# Nanobody substitutions at the interface with an antibiotic biosynthesis monooxygenase

The target is an antibiotic biosynthesis monooxygenase from Alphaproteobacteria.

Target sequence: MTLKIIVMIETKPGQRAACVEALKRLFDRLSVNPDSLNTKVLLGVDDTGVALVEEWNMTPDAFGRFMANDPAYATFEIEAGAMIAARHVLLSAGEPTWQHQG

Starting nanobody (VHH), with residues numbered sequentially along the chain: QVQLVETGGGLVQAGGSLRLSCAASGNISSIMMMGWYRQAPGKQRELVAAILQGGAAAYADSVQGRFTISRDNAKNAVYLQMNSLTPEDTAVYFCNALRWDRGRFYTMRDYWGQGTQVTVSS

Predicted structure:
Amino acid sequence: MTLKIIVMIETKPGQRAACVEALKRLFDRLSVNPDSLNTKVLLGVDDTGVALVEEWNMTPDAFGRFMANDPAYATFEIEAGAMIAARHVLLSAGEPTWQHQG
Amino acid sequence: QVQLVETGGGLVQAGGSLRLSCAASGNISSIMMMGWYRQAPGKQRELVAAILQGGAAAYADSVQGRFTISRDNAKNAVYLQMNSLTPEDTAVYFCNALRWDRGRFYTMRDYWGQGTQVTVSS
């Protein structure tokens, strides 16, 4: 089962570039886990928005336990927690309800 | 809601030790991480130690080897043992909890204590 995770981060002014570098380090550390399938980091069209699109071979509950136990997340917060003004997360499990074949 | 109550701040001579405590109450079941931020006058707030629900910890380089964060899950409390203190450690220290809301809208929110002053004299 593939877990899709969409994260929307608003950084504090002037902090986006540093936050993105910390996110790259986070996902470098996480990528050694074979259940991390892929991650994309997207810049918002404004100066403070960052979006993550992640895919994991985990259930939502397994991901929650993973996030609560993997030290890479604590390291990320040390590096970038103070740079972040807001964050929102959507978890989606299962196949797409609809997909257009272009 | 999460409430955080800090204790243990005070005045100490350089080279001394202090132990900060933070008790969490309220809706604590989804706390993913707790930690200690500090803010000196005129400086940005920085996270100096963090501990995950599962017990893994991380530290800022400036405190690595001198500070130890620990947690007591039965009391829903975290502690910061601060050794070998220097005047540069003088700051207001804030307990922080990062809580994951797993309802219909997943949101990760920070919760803060009121802060406790640590002053290290030379």

All structures and binding outcomes here are computed predictions, not experimental measurements.

## The CDR3 loop

The first step introduces R102Q, and the variant is predicted to engage the target about as strongly as the starting design. Neither arginine nor glutamine at this CDR3 position holds a persistent contact with the target, which may explain why removing the charge matters little. The starting design remains the current lead.

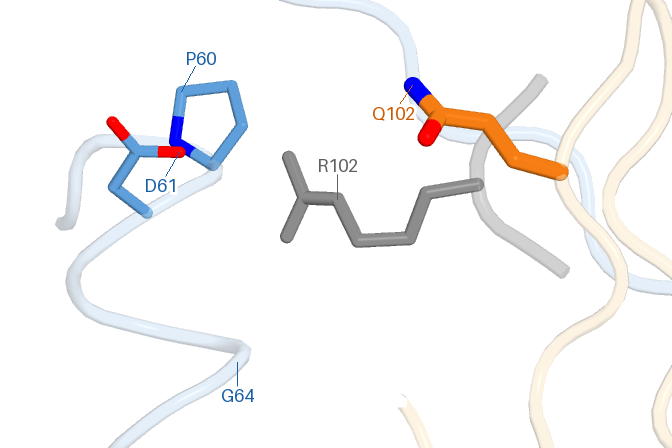
R102Q is shown with the old side chain in gray, the new one in orange, and target Pro60, Asp61 and Gly64 in blue. Only one of the repeated predictions is pictured each time, with dashes for its possible hydrogen bonds; only those that persist from model to model count as bonds in the text.

For F105Y, the computed comparison with the current lead comes out better. Binder Phe105 has no stable partner, whereas Tyr105 rests against Leu90 in a target strand. Contacts of binder Tyr37 with target Ala82 and binder Leu98 with target Glu77 are lost. The added hydroxyl makes no identified hydrogen bond to the target, so the benefit may come from how the ring sits. F105Y is carried forward.

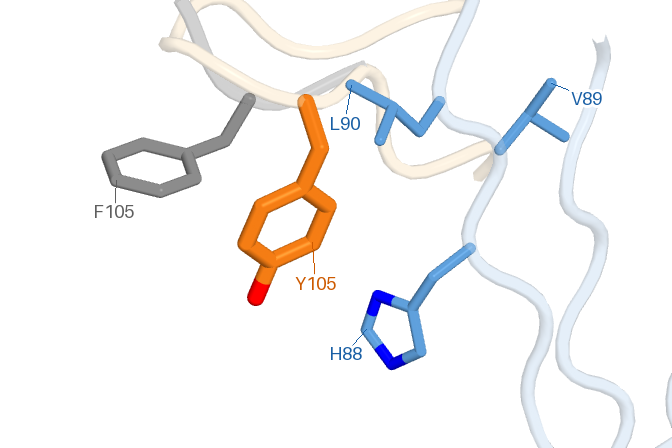
F105Y is shown with target His88, Val89 and Leu90.

With Y106D in place, the binder is predicted to roughly match the current lead. Like the tyrosine, Asp106 forms a backbone-to-backbone hydrogen bond with target Val89. Such a bond needs no particular side chain, which probably explains the tolerance. Binder Tyr37 regains target Ala82 and binder Trp100 reaches target Leu91, but the substitution is not retained.

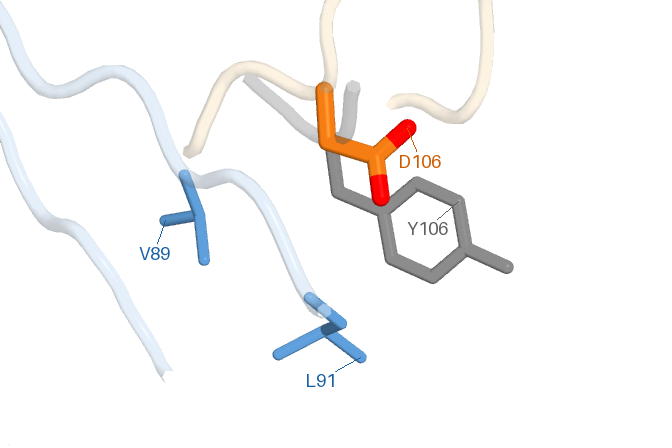
Y106D is shown with target Val89 and Leu91.

## Binder positions around target Glu77, Ile78 and Arg87

With Y59R and L98Y together, the modelled association deteriorates sharply. Binder position 59, in CDR2, only grazes target Ile78 before and after. In CDR3, Leu98 lies against target Arg87, while Tyr98 makes just marginal contact with target Glu77, Gly81 and Arg87. The larger, rigid ring may fit poorly, although the two substitutions are not separated. Neither is kept.

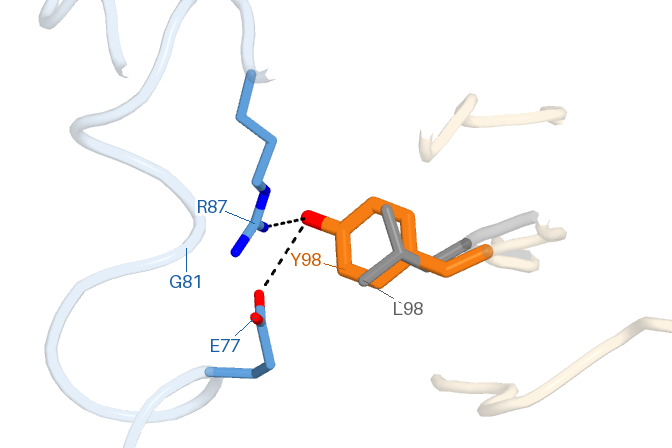
L98Y is shown with target Glu77, Gly81 and Arg87.

The next step tries M33R with Q53Y; predicted binding drops steeply. In CDR1, Arg33 preserves the methionine's packing against target Glu77 and adds a salt bridge to it, but also brings positive charge near target Arg87. In CDR2, Tyr53 largely loses the glutamine's contact with target Ala68, while binder Ala58 gains one with target Ile78. Repulsion may offset the salt bridge, though the tyrosine could also be responsible. The current lead is unchanged.

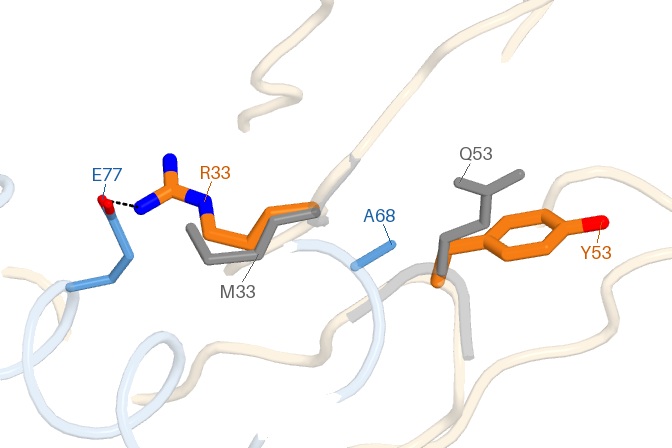
M33R and Q53Y are shown with target Ala68 and Glu77.

The A58L variant is predicted to engage the target far less strongly than the current lead. Binder Ala58, in CDR2, sits against Ala74 on a target helix. Leucine may be too large for so close an approach, but the variant cannot be placed reliably, so no contacts confirm this. Alanine stays.

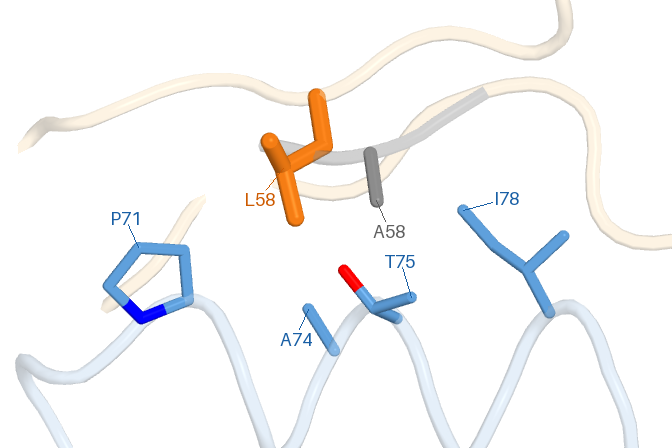
A58L is shown with target Pro71, Ala74, Thr75 and Ile78.

Set against the current lead, L98W is computed to be far worse. Trp98 still meets target Arg87, but binder Met108 loses both its packing and its backbone hydrogen bond with that residue. The bulky indole plausibly disturbs the way CDR3 lies along the target strand, and it is not adopted.

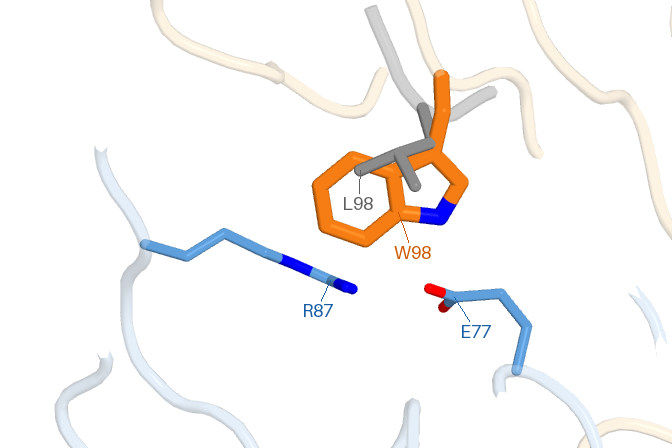
L98W is shown with target Glu77 and Arg87.

With A50L and L98H in place, the binder is predicted to underperform the current lead by a wide margin. In CDR2, Ala50 only skims target Ile78, whereas Leu50 presses against Ala74 and Ile78. Binder Ala58 also reaches Ile78, and binder Gln53 gains a backbone hydrogen bond with target Ala68. However, His98 has only faint contact with target Glu77 and Arg87, binder Leu47 leaves Glu77, and binder Met108 loses its backbone bond to Arg87. The losses may outweigh the gains, but neither substitution can be blamed alone. Both are dropped.

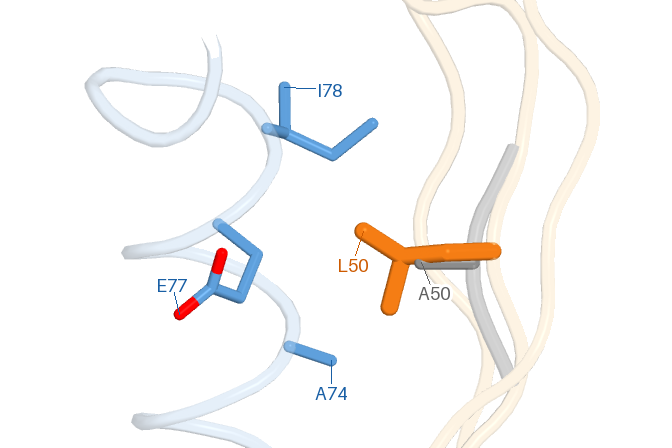
A50L is shown with target Ala74, Glu77 and Ile78.

## CDR2 and the CDR3 strand pairing

With A56D, the predicted association weakens greatly. Binder Ala56 nestles against target Pro71, while Asp56 only brushes Asn69 and Pro71. A carboxylate is costly to strip of water and probably suits the nonpolar proline ring poorly. Hydrogen bonds from binder Thr107 to target His88 and binder Met108 to target Arg87 also disappear. New contacts, including a salt bridge between binder Arg102 and target Asp61, do not appear to compensate, and Ala56 is retained.

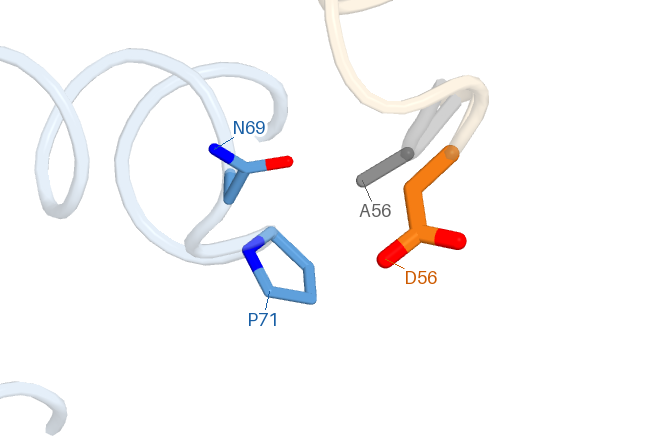
A56D is shown with target Asn69 and Pro71.

When G54Q and Y106L are tried, modelled binding falls a long way. Binder Gly54 forms a backbone hydrogen bond with target Ala68, which Gln54 exchanges for packing against Asn69. Glycine can adopt backbone shapes that other residues disfavor, and this bond may depend on one. Leu106 keeps the bond to target Val89 and adds contact with Leu91, while binder Met108 loses its bond to target Arg87. The cause is not isolated, and the current lead stands.

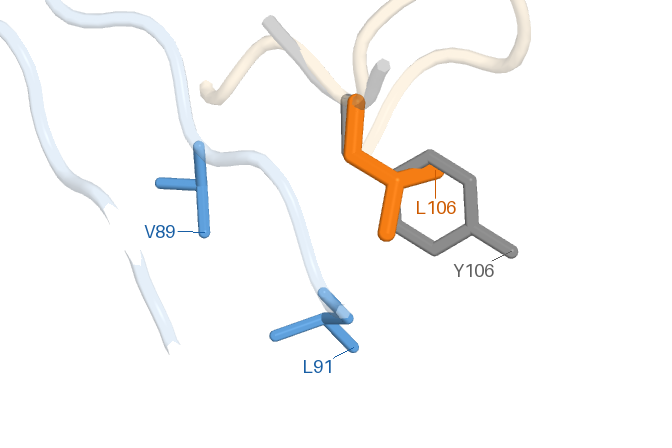
Y106L is shown with target Val89 and Leu91.

The variant combining Q53A, Y106W and M108W is expected to engage the target less strongly than the current lead. The short Ala53 scarcely reaches target Ala68, against which the glutamine rests. Both tryptophans preserve the backbone bonds to the target strand, with Trp106 adding target Leu91 and Trp108 adding target Met67. These contacts do not clearly explain the decline, and the set is discarded.

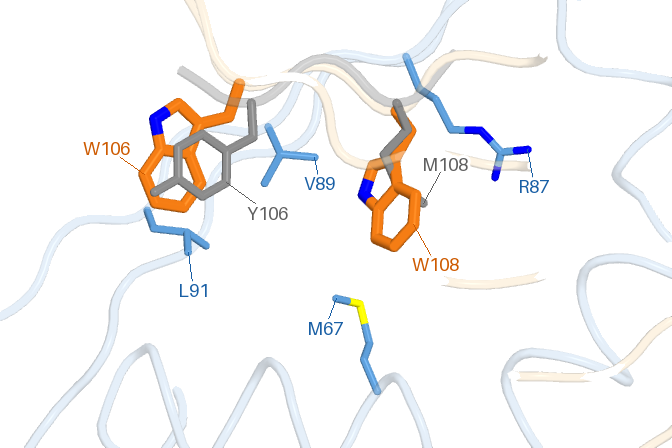
Y106W and M108W are shown with target Met67, Arg87, Val89 and Leu91.

For A56G with Y106M, the prediction is worse than for the current lead. Without the alanine methyl group, Gly56 gives up target Pro71 and has only glancing contact with Asn69 and Ala74. Met106 holds the bond to target Val89 and adds packing with Leu91, and binder Met33 gains target Ala74. Losing the Pro71 contact is a plausible cost, as with A56D, although Y106M may contribute. Neither is carried forward.

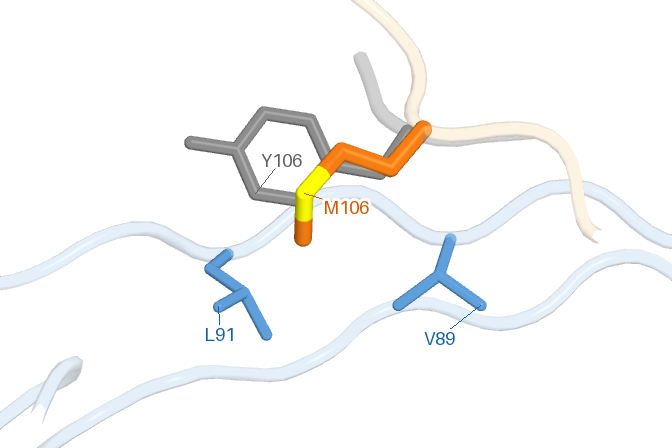
Y106M is shown with target Val89 and Leu91.

## Binder positions around target Met67 and the Arg87 strand

With M32Y and Q53S in place, the binder is predicted to outperform the current lead. In CDR1, Met32 lies against target Ala68, whereas Tyr32 lies against Met67. Ser53 keeps little of the glutamine's contact with Ala68, and binder Leu98 loosens from target Arg87. Aromatic rings often pair well with methionine, which offers a possible explanation, but the gain belongs to the two substitutions together. Both enter the current lead.

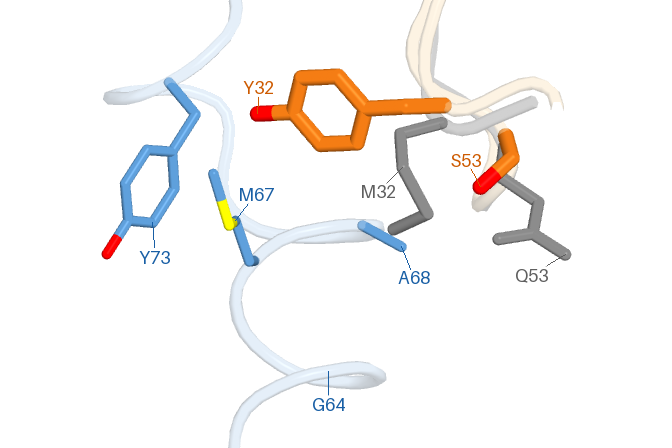
M32Y and Q53S are shown with target Gly64, Met67, Ala68 and Tyr73.

With A57M, T107E and M108L, the computed association improves. Binder position 57 stays at the fringe of target Ala74. Glu107 remains against target His88 but lacks the threonine's hydrogen bond. Leu108 both contacts target Arg87 and forms a backbone bond with it, where Met108 in the current lead only packs. Elsewhere, binder Tyr32 gains a hydrogen bond to the backbone of target Met67, and binder Leu52 and Ala56 reach target Tyr73 and Asn69, respectively. This suggests a better seating of the whole interface, attributable to no single substitution. All three are carried forward.

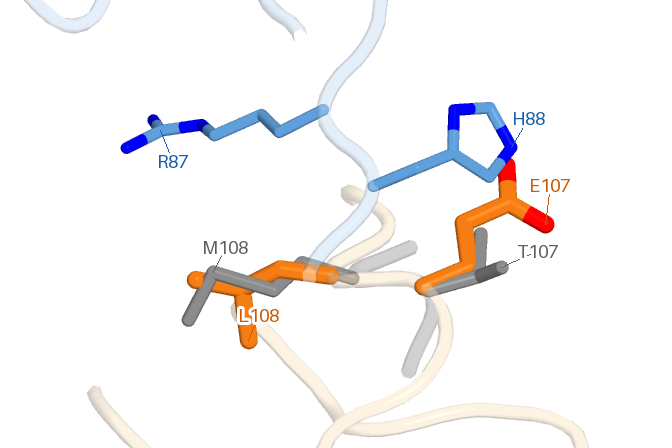
T107E and M108L are shown with target Arg87 and His88.

This step tries L98D; predicted binding drops. Leu98 now has only slight contact with target Glu77 and Arg87, but Asp98 places a negative charge near Glu77, a likely source of repulsion. Binder Tyr106 loses its backbone bond to target Val89, and binder Tyr37 and Leu52 part from target Ala82 and Tyr73. Gains that include a salt bridge from binder Glu107 to target Arg87 seem insufficient, and leucine stays.

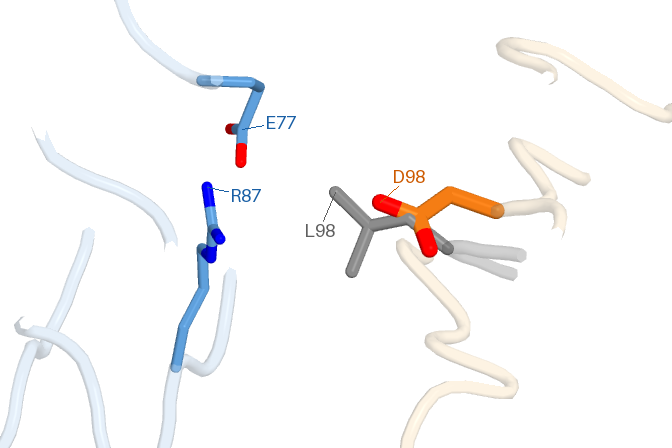
L98D is shown with target Glu77 and Arg87.

The variant with Y59L and Y106N is predicted to engage the target about as strongly as the current lead. Binder position 59 remains on the edge of target Ile78, Asn106 preserves the backbone bond to target Val89, and binder Ala56 adds contact with target Asp70. As with Y106D, a small polar residue appears able to sustain the strand pairing. The current lead is kept.

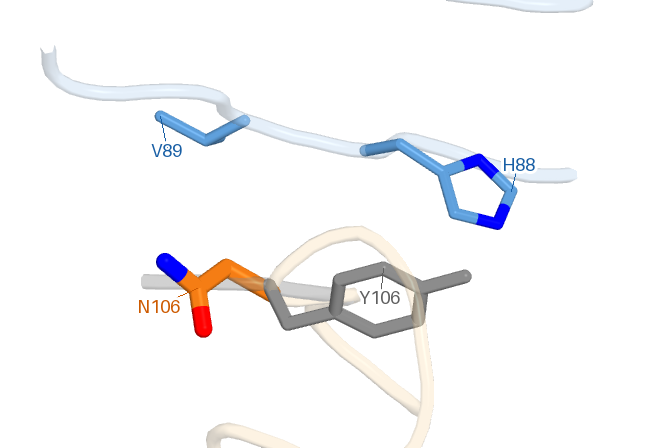
Y106N is shown with target His88 and Val89.

Compared with the current lead, Y32W is computed to be about equivalent. Trp32 retains the packing with target Met67 and the hydrogen bond to its backbone. It also reaches target Tyr73 and Glu77, while binder Leu52 loses Tyr73. Both aromatic side chains can donate a hydrogen bond, and the larger one may simply redistribute the packing. Tyr32 is retained.

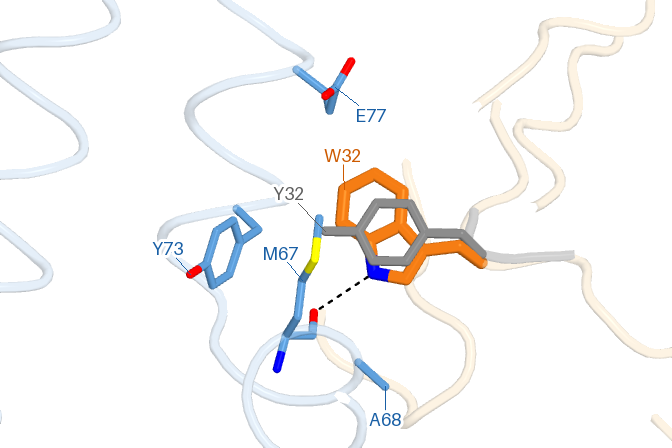
Y32W is shown with target Met67, Ala68, Tyr73 and Glu77.

## The whole interface

The best design overall carries M32Y, Q53S, A57M, F105Y, T107E and M108L. It is predicted to bind far better than the starting nanobody, and its interface is modelled with confidence.

Final sequence: QVQLVETGGGLVQAGGSLRLSCAASGNISSIYMMGWYRQAPGKQRELVAAILSGGAMAYADSVQGRFTISRDNAKNAVYLQMNSLTPEDTAVYFCNALRWDRGRYYELRDYWGQGTQVTVSS

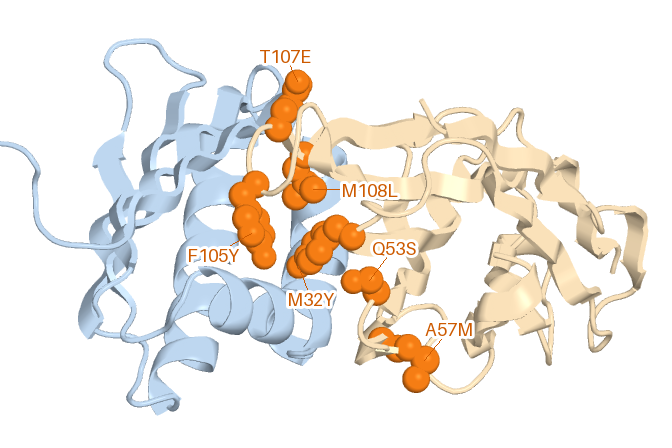
The final complex is shown with the target in pale blue, the binder in pale orange, and side chains that differ from the start as orange spheres.

Along the target strand, the predictions favor a CDR3 that pairs through its backbone, with binder position 106 bonded to target Val89 and position 108 to target Arg87. Tyrosine, aspartate and asparagine all serve at 106, while variants with leucine, methionine or tryptophan there fare worse, always alongside other substitutions. Tyrosine is preferred to phenylalanine at 105, where it finally contacts target Gly64 and Leu91. Binder Glu107 and Leu108 are favored as a set with Met57.

Over the target helices, the predictions favor an aromatic hydrogen-bond donor at binder position 32, facing target Met67 and tested only alongside Ser53. They also favor keeping small CDR2 residues: Gly54 at target Ala68, Ala56 at target Pro71, and Ala58 at target Ala74 and Ile78. Binder Met33, Tyr37, Leu47, Leu52 and Trp100 supply further, mostly nonpolar packing, and binder Arg104 forms a salt bridge with target Asp61, though none of these is varied alone.

The predictions disfavor added bulk at binder position 58, negative charge at 56, and aromatic or acidic replacements for Leu98. Charges near target Glu77 and Arg87 call for caution, since a side chain attracted to one may be repelled by the other. New packing or a new salt bridge is not in itself a sign of better predicted binding, particularly when a backbone hydrogen bond to the target strand is lost.